Fitting a nanobody to a bacterial acetyltransferase

How can one binder satisfy a surface where acidic and basic side chains lie among aromatic rings and aliphatic groups? Covering the nonpolar parts releases water, but covering a charge is costly unless the binder supplies a partner. That was the problem posed by this site on [ribosomal protein bS18]-alanine N-acetyltransferase from Myxococcales. Every structure and binding outcome here was computed, with no measurement behind it.

Target sequence: MSEGVRRRATAADLAPITALDARCFGNPWSEEIYRQELERSLSRLMVLEADGRIVGLSCTWVVGDEAHLLRIATVPELRRRGLGRELLRAAIDDAIAAGCAIMLLEVAAANEPARALYEAFGFEELARRKGYYKRPPDDAVVMQRRLRARDMPA

Starting nanobody: EVQLVESGGGTVQPGGSLRLSCEVSGTDFDFYRLGWDRQAPGKQRELVATIYFGDVTRYADSVKGRFAISRDKDKNTVYLEMNNLKPEDTAVYYCDVMFSPGDGGPLEPSWGQGTQVTVSS

Structure prediction before any mutation:
């Protein structure tokens, strides 16, 4: 069975994206936030579609030569099928294709599984923001990965 | 609300130096990222220099070794020291900030109104 098709989001995806977000995060992004992302030229809002349904999303900003991974989520029922890894790989590939030199993200300090995943993809800790997260209270770890055009398939 | 005020622009001969300032108000100065962009006439806006939380810096290749970004946390101000200026550095320089709300919401960008730098022989 197909792993799904990754594509740019459209306005028709806003309701399913918002529903997916609300299932994954304690402080979900609103539909208006996602609508604004569709309108921002620096924003790359992508969806993963499988069997006619949205099963994953990612939102990345490209600012100069920097990519900022703002949001990544997959449906909870498919969490152990590597969809998050596929979305992260694709976001990294997109940033390299856009000519970015670096990719950045923030993750809760206590979220050891996510930090381990990002480390496996070559991210390293850059800095910490005290008290960034509220539910539960935690620091945000800012992580970066250096990107190079030579590290991508031709 | 975040407010940014740039200053320090002016006219200088090639090889000269200028120091730009960006005063940030309306937020905790330990925001996520602050950068300097520039836009020359007829050109697209380009990123010049960035300073992140924790004082990590990055530069565009065209200015590396000539420009230095730094911050003064007591004055809520970020500086761009520009040395060995060239005619191609002529542009309006903007500071921008990415503020990260403490609730996990999306990054909020903000830009200043810009300051003119002119490098002419």
């Amino acid at each position: 069975m197909s792993e799904g098709v990754r594509r740019r989001a459209t306005a028709a995806d806003l309701a399913p994206i918002t529903a997916l977000d609300a299932r994954c995060f304690g402080n979900p992004w609103s539909e208006e936030i996602y609508r604004q992302e569709l309108e921002r030229s620096l924003s790359r809002l992508m969806v993963l579609e499988a069997d006619g349904r949205i099963v994953g999303l990612s939102c990345t900003w490209v600012v100069g030569d920097e990519a900022h991974l703002l949001r990544i989520a997959t449906v909870p029922e498919l969490r152990r099928r590597g969809l998050g890894r596929e979305l992260l790989r694709a976001a990294i590939d997109d940033a390299i294709a856009a000519g970015c030199a670096i990719m950045l993200l923030e993750v809760a300090a206590a979220n050891e599984p996510a930090r381990a995943l990002y480390e496996a993809f070559g991210f390293e800790e850059l800095a910490r923001r005290k008290g960034y997260y509220k539910r539960p209270p935690d620091d945000a770890v800012v992580m970066q990965r250096r990107l190079r055009a030579r590290d991508m398939p031709a | 609300e975040v407010q940014l005020v740039e200053s320090g622009g002016g006219t200088v001969q090639p090889g000269g130096s200028l120091r730009l300032s960006c005063e940030v108000s309306g937020t905790d100065f330990d925001f996520y990222r602050l950068g300097w962009d520039r836009q020359a006439p007829g050109k697209q806006r380009e990123l010049v220099a960035t300073i992140y939380f924790g004082d990590v810096t990055r530069y565009a290749d065209s200015v590396k070794g000539r420009f230095a970004i730094s911050r003064d946390k007591d004055k809520n101000t970020v500086y761009l020291e520009m040395n060995n200026l060239k005619p191609e550095d002529t542009a309006v320089y903007y500071c921008d900030v990415m503020f990260s709300p403490g609730d996990g919401g999306p990054l909020e960008p903000s830009w200043g109104q810009g300051t003119q730098v002119t490098v002419s022989s």

Residues are numbered sequentially along each chain, not by an antibody scheme. Each variant was made from, and compared with, the best nanobody so far, called the incumbent.

1. Arginine 33 to serine in CDR1 came with valine 56 to phenylalanine in CDR2. Arg33 had formed a salt bridge with target Glu66, and Val56 had rested against target Leu126. Predicted affinity decreased, and the starting design remained the incumbent. No reliable pose emerged, so a lost charge pair and crowding by the larger ring were both only possible explanations.

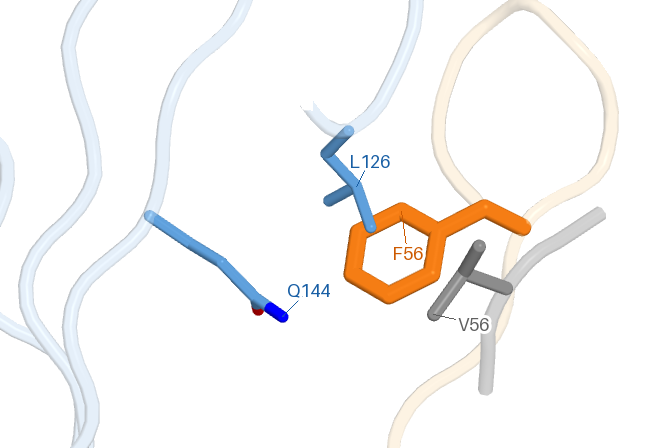
Valine 56 to phenylalanine beside target Leu126 and Gln144, with the old side chain gray, the new one orange and target residues blue. Dashes in these pictures mark polar contacts in a single prediction; a bond that most other predictions lack is treated as absent in the text.

2. Tyrosine 32 to phenylalanine in CDR1 was paired with arginine 58 to serine in CDR2. Tyr32 had lain against target His68, Glu106 and Val142, hydrogen-bonding to the histidine. Arg58 had made salt bridges with target Asp65 and Glu66 and touched Ile102. The pair was predicted to weaken binding greatly and was dropped. The complex could not be modelled with confidence. Either the missing hydroxyl or the missing charge might have been responsible.

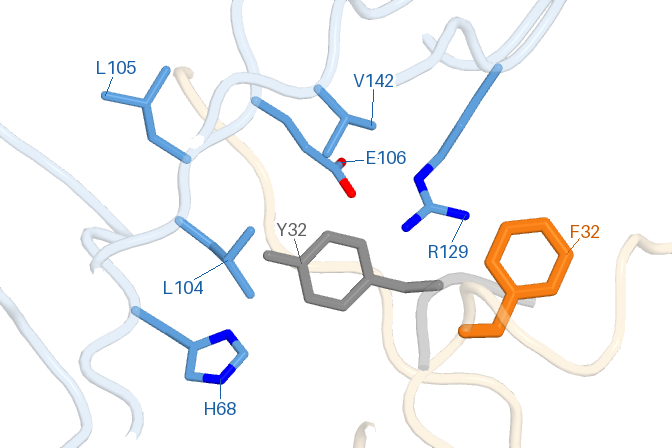
Tyrosine 32 to phenylalanine among target His68, Glu106, Arg129 and Val142.

3. Arginine 58 to leucine, alone, replaced the side chain that had reached target Asp65, Glu66 and Ile102. Computed binding went down sharply, and the incumbent stood. There was again no dependable pose. Leucine offers nonpolar bulk but cannot pair with carboxylates, which suggested that this acidic patch needed arginine's charge and reach.

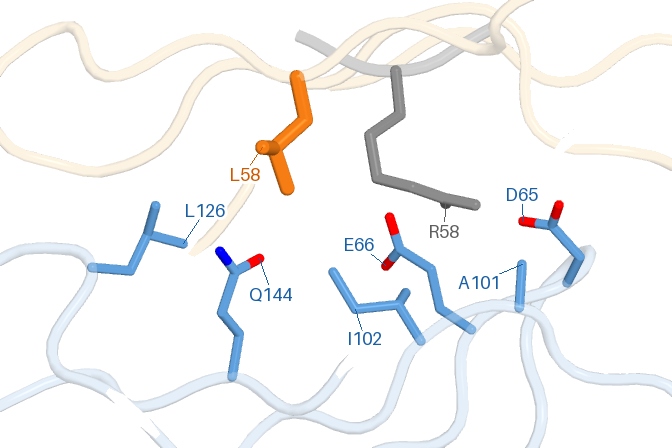
Arginine 58 to leucine near target Asp65, Glu66 and Ile102.

4. Phenylalanine 31 to tyrosine altered a CDR1 ring that had only grazed target Arg129. The edit was predicted to be harmless but brought no gain and was not kept. Tyr31 made the same marginal contact, so its hydroxyl probably found little to do.

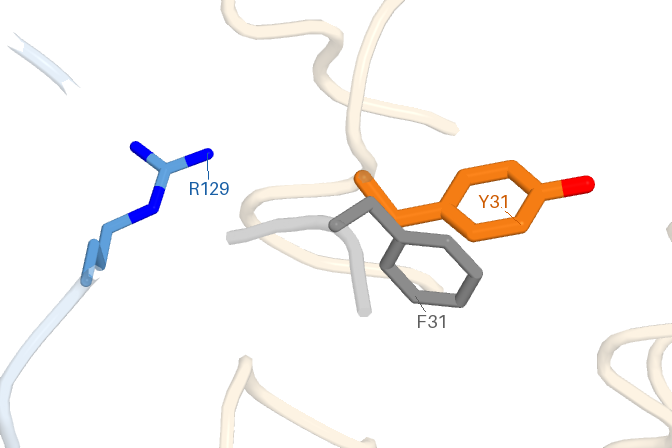
Phenylalanine 31 to tyrosine next to target Arg129.

5. Proline 109 to isoleucine changed a CDR3 residue that had leaned on target Trp61. Predicted affinity increased greatly, and this variant became the incumbent. Ile109 kept that contact and also reached target Val63, while binder Asp103 settled against target Asn27. The branched side chain probably covered the strand's hydrophobic face more fully, although releasing proline's backbone constraint may also have helped.

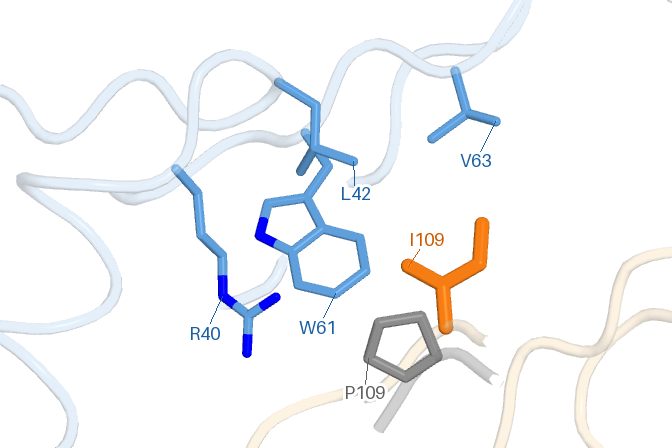
Proline 109 to isoleucine with target Arg40, Leu42, Trp61 and Val63.

6. Threonine 50 to asparagine in CDR2 accompanied serine 100 to glutamine in CDR3. The old residues had hydrogen-bonded to target Glu66 and Tyr132, respectively. Together the edits were expected to hurt, and neither was retained. Both bonds survived, and Gln100 added packing against Tyr132, but binder Arg33 and Leu47 no longer packed against target Glu66, nor binder Asp103 against target Asn27. The larger amides may have disturbed their neighbours' fit.

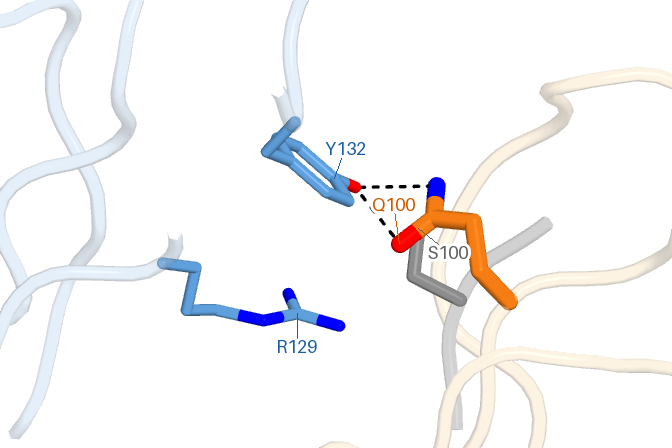
Serine 100 to glutamine beside target Arg129 and Tyr132.

7. Aspartate 103 to valine changed a CDR3 residue that had touched target Asn27 and the loop from Tyr132 to Arg135, hydrogen-bonding to that loop's backbone and forming a salt bridge with Arg135. The edit was predicted to be harmful and was discarded. Val103 kept a backbone bond to Asn27 and lay against Tyr132 and Tyr133, but its polar links to the loop vanished, as did the bond from binder Gly104 to target Trp29. Nonpolar contact apparently could not replace the carboxylate.

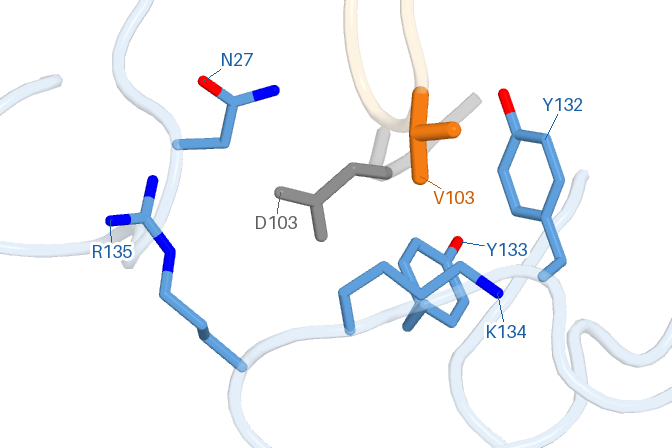
Aspartate 103 to valine with target Asn27 and Tyr132 through Arg135.

8. Tyrosine 32 to valine was combined with arginine 58 to tyrosine. Tyr32 had covered target His68, Glu106 and Val142, while Arg58 had engaged target Asp65, Glu66 and Ile102. Predicted affinity decreased steeply, leaving the incumbent in place. Val32 merely brushed target Glu106 and Arg129, and Tyr58 scarcely reached target Ile102 and Arg146. Losing the salt bridges could have sufficed, given variant 3, so the cost of shrinking residue 32 remained unclear.

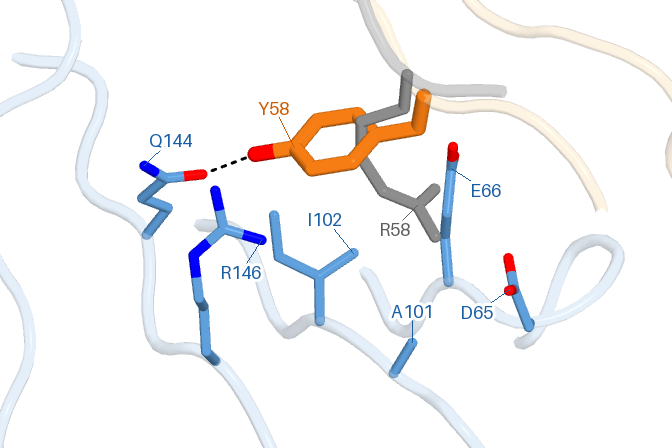
Arginine 58 to tyrosine near target Asp65, Glu66, Ile102 and Arg146.

9. Arginine 33 to histidine came with phenylalanine 53 to glutamate in CDR2. Arg33 had paired with target Glu66, and Phe53 had rested on target Arg129. The combination was predicted to be very harmful and was set aside. His33 lost the salt bridge and only skimmed target His68, Leu104 and Val142. Glu53 touched target Ala127 and Arg129 without forming a charge pair. As in variant 1, removing a partner of Glu66 was a plausible but unisolated cause.

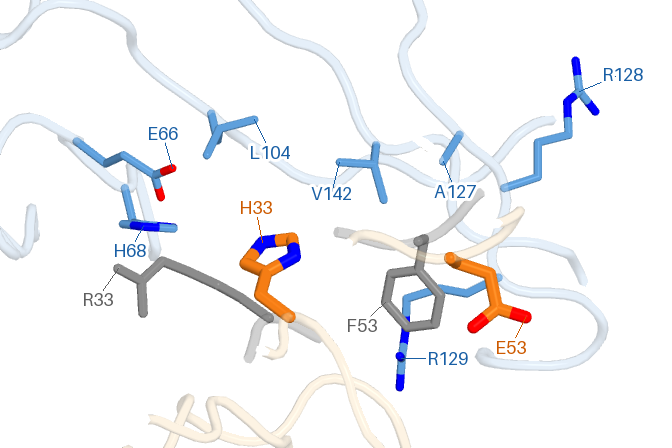
Phenylalanine 53 to glutamate and arginine 33 to histidine, with target Glu66, His68, Ala127 and Arg129.

10. Leucine 107 to isoleucine reshaped a CDR3 side chain that had sat against target Trp61 and Leu70. Computed binding went down, so leucine stayed. Ile107 touched the same residues, but binder Met98 lost target Val63, and binder Asp103 loosened its hold on target Asn27 and Tyr132. Binder Asp30 gained a backbone bond to target Arg129. Branching nearer the backbone may have shifted CDR3 unfavorably.

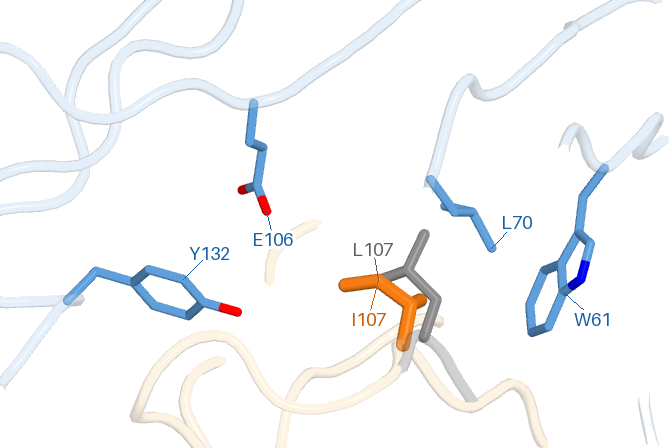
Leucine 107 to isoleucine among target Trp61, Leu70, Glu106 and Tyr132.

11. Methionine 98 to valine replaced a CDR3 residue that had spanned target Val63 and His68. This was predicted to weaken binding and was not adopted. Val98 made only glancing contact with target Trp61, although binder Ile109 picked up target Leu42. Valine was probably too short to fill the space that methionine had occupied.

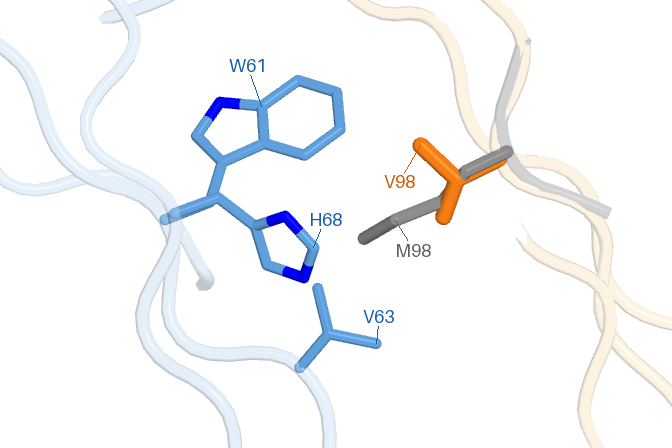
Methionine 98 to valine beside target Trp61, Val63 and His68.

12. Leucine 107 to tyrosine and glutamate 108 to tyrosine changed neighbours in CDR3. Leu107 had contacted target Trp61 and Leu70, whereas Glu108 had hardly touched Trp61. The pair was predicted to strengthen binding, and both edits joined Ile109 in a new incumbent. Tyr107 preserved the packing and added hydrogen bonds to target Glu106, Arg129 and Tyr132, while Tyr108 only brushed target Arg40 and Trp61. A ring tipped with a hydroxyl plausibly suited the mixed surface around position 107, but removing the charge at 108 could also have contributed.

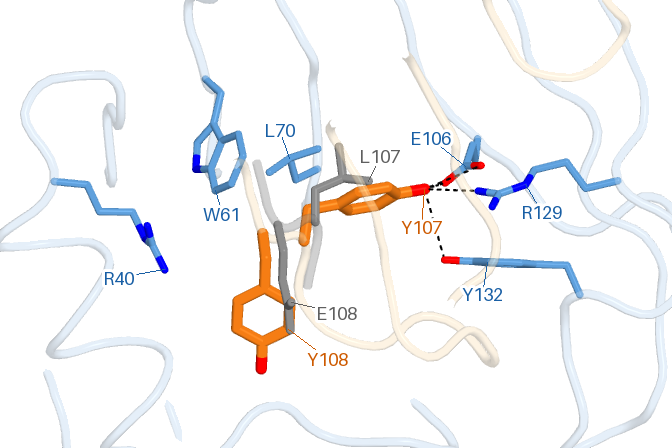
Leucine 107 to tyrosine and glutamate 108 to tyrosine, with target Arg40, Trp61, Leu70, Glu106, Arg129 and Tyr132.

13. Serine 100 to glutamine returned, now with glycine 102 to methionine in CDR3. Ser100 had hydrogen-bonded to target Tyr132, and Gly102 had grazed target Asn27 and Tyr132. Predicted affinity was essentially unchanged, and the incumbent stayed. Gln100 added packing and a backbone bond to Tyr132, while Met102 remained peripheral. Binder Asp103 and Tyr107 lost their own bonds to that target tyrosine, so gains and losses may have cancelled.

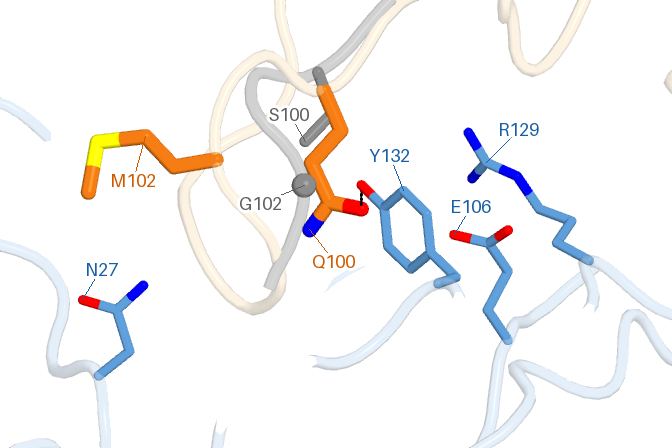
Serine 100 to glutamine and glycine 102 to methionine near target Asn27 and Tyr132.

14. Arginine 58 to tryptophan was joined by tyrosine 107 to glycine. Arg58 had bridged target Asp65 and Glu66, while Tyr107 had lain on target Trp61 and Leu70 and bonded to Glu106, Arg129 and Tyr132. These edits were expected to hurt badly and were rejected. No trustworthy pose was obtained. The result matched the earlier replacements of Arg58, and removing the ring at 107 may have added to the cost.

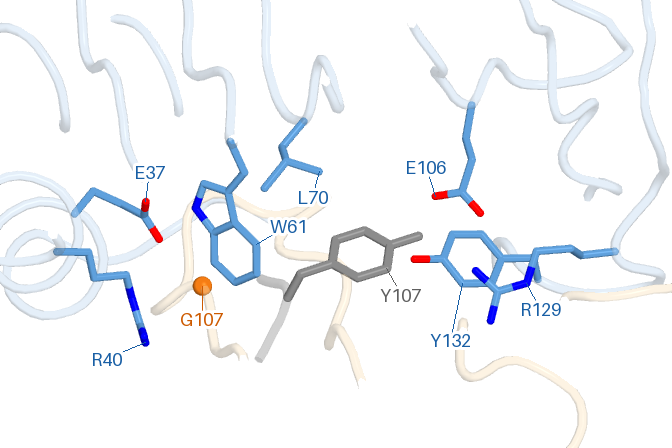
Tyrosine 107 to glycine, overlaid on the incumbent's pose, with target Trp61, Leu70, Glu106, Arg129 and Tyr132.

15. Proline 106 to tyrosine came with isoleucine 109 to leucine, both in CDR3. Pro106 had nestled against target Trp29 and Ile33, and Ile109 against target Trp61 and Val63. Computed binding went down, and neither edit was kept. Both new residues retained those partners, and Tyr106 also reached Trp61 and hydrogen-bonded to target Glu37 and Arg40. However, binder Gly104 and Tyr107 lost their bonds to target Trp29 and Tyr132, respectively. Losing proline's rigidity or isoleucine's shape may have outweighed the added contacts.

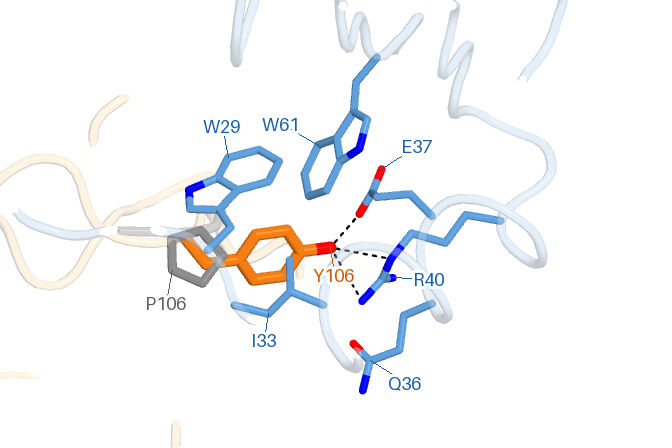
Proline 106 to tyrosine among target Trp29, Ile33, Glu37, Arg40 and Trp61.

The best design overall was variant 12, carrying leucine 107 to tyrosine, glutamate 108 to tyrosine and proline 109 to isoleucine. Its interface was modelled with confidence, and its predicted binding was far stronger than that of the start.

Final nanobody: EVQLVESGGGTVQPGGSLRLSCEVSGTDFDFYRLGWDRQAPGKQRELVATIYFGDVTRYADSVKGRFAISRDKDKNTVYLEMNNLKPEDTAVYYCDVMFSPGDGGPYYISWGQGTQVTVSS

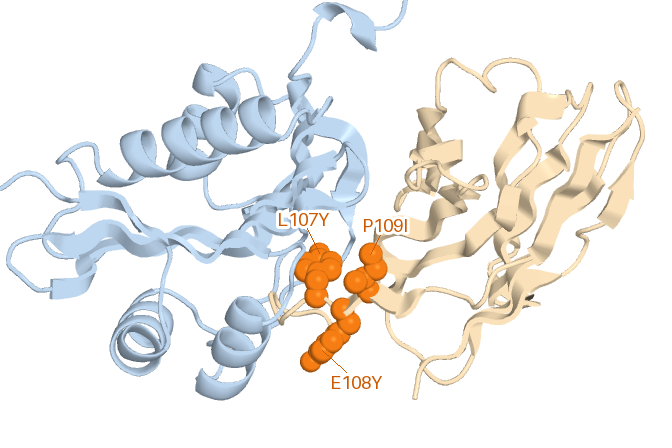
The whole final complex, with the target pale blue, the binder pale orange and the side chains that differ from the start as orange spheres.

The predictions favored a binder that met target Asp65 and Glu66 with positive charge. Binder Arg58 had the clearest support, since every variant lacking it fared far worse. Binder Arg33, Thr50 and Tyr52 gave Glu66 further polar partners, and the rings of binder Tyr32 and Phe53 covered target strands, although none of these was tested alone.

In CDR3, the predictions favored hydrophobic cover around target Trp61, with a long methionine at 98 and isoleucine at 109. Tyrosine at 107 combined packing with hydrogen bonds, though its computed benefit was seen only together with Tyr108. Aspartate at 103 suited the target loop bearing Lys134 and Arg135.

The changes to avoid, by these predictions, were removing paired charges, shortening residue 98 and placing isoleucine at 107. Extra bulk at peripheral binder positions 31 and 102 brought no evident gain, and new contacts were no assurance of stronger predicted binding when existing ones in CDR3 gave way.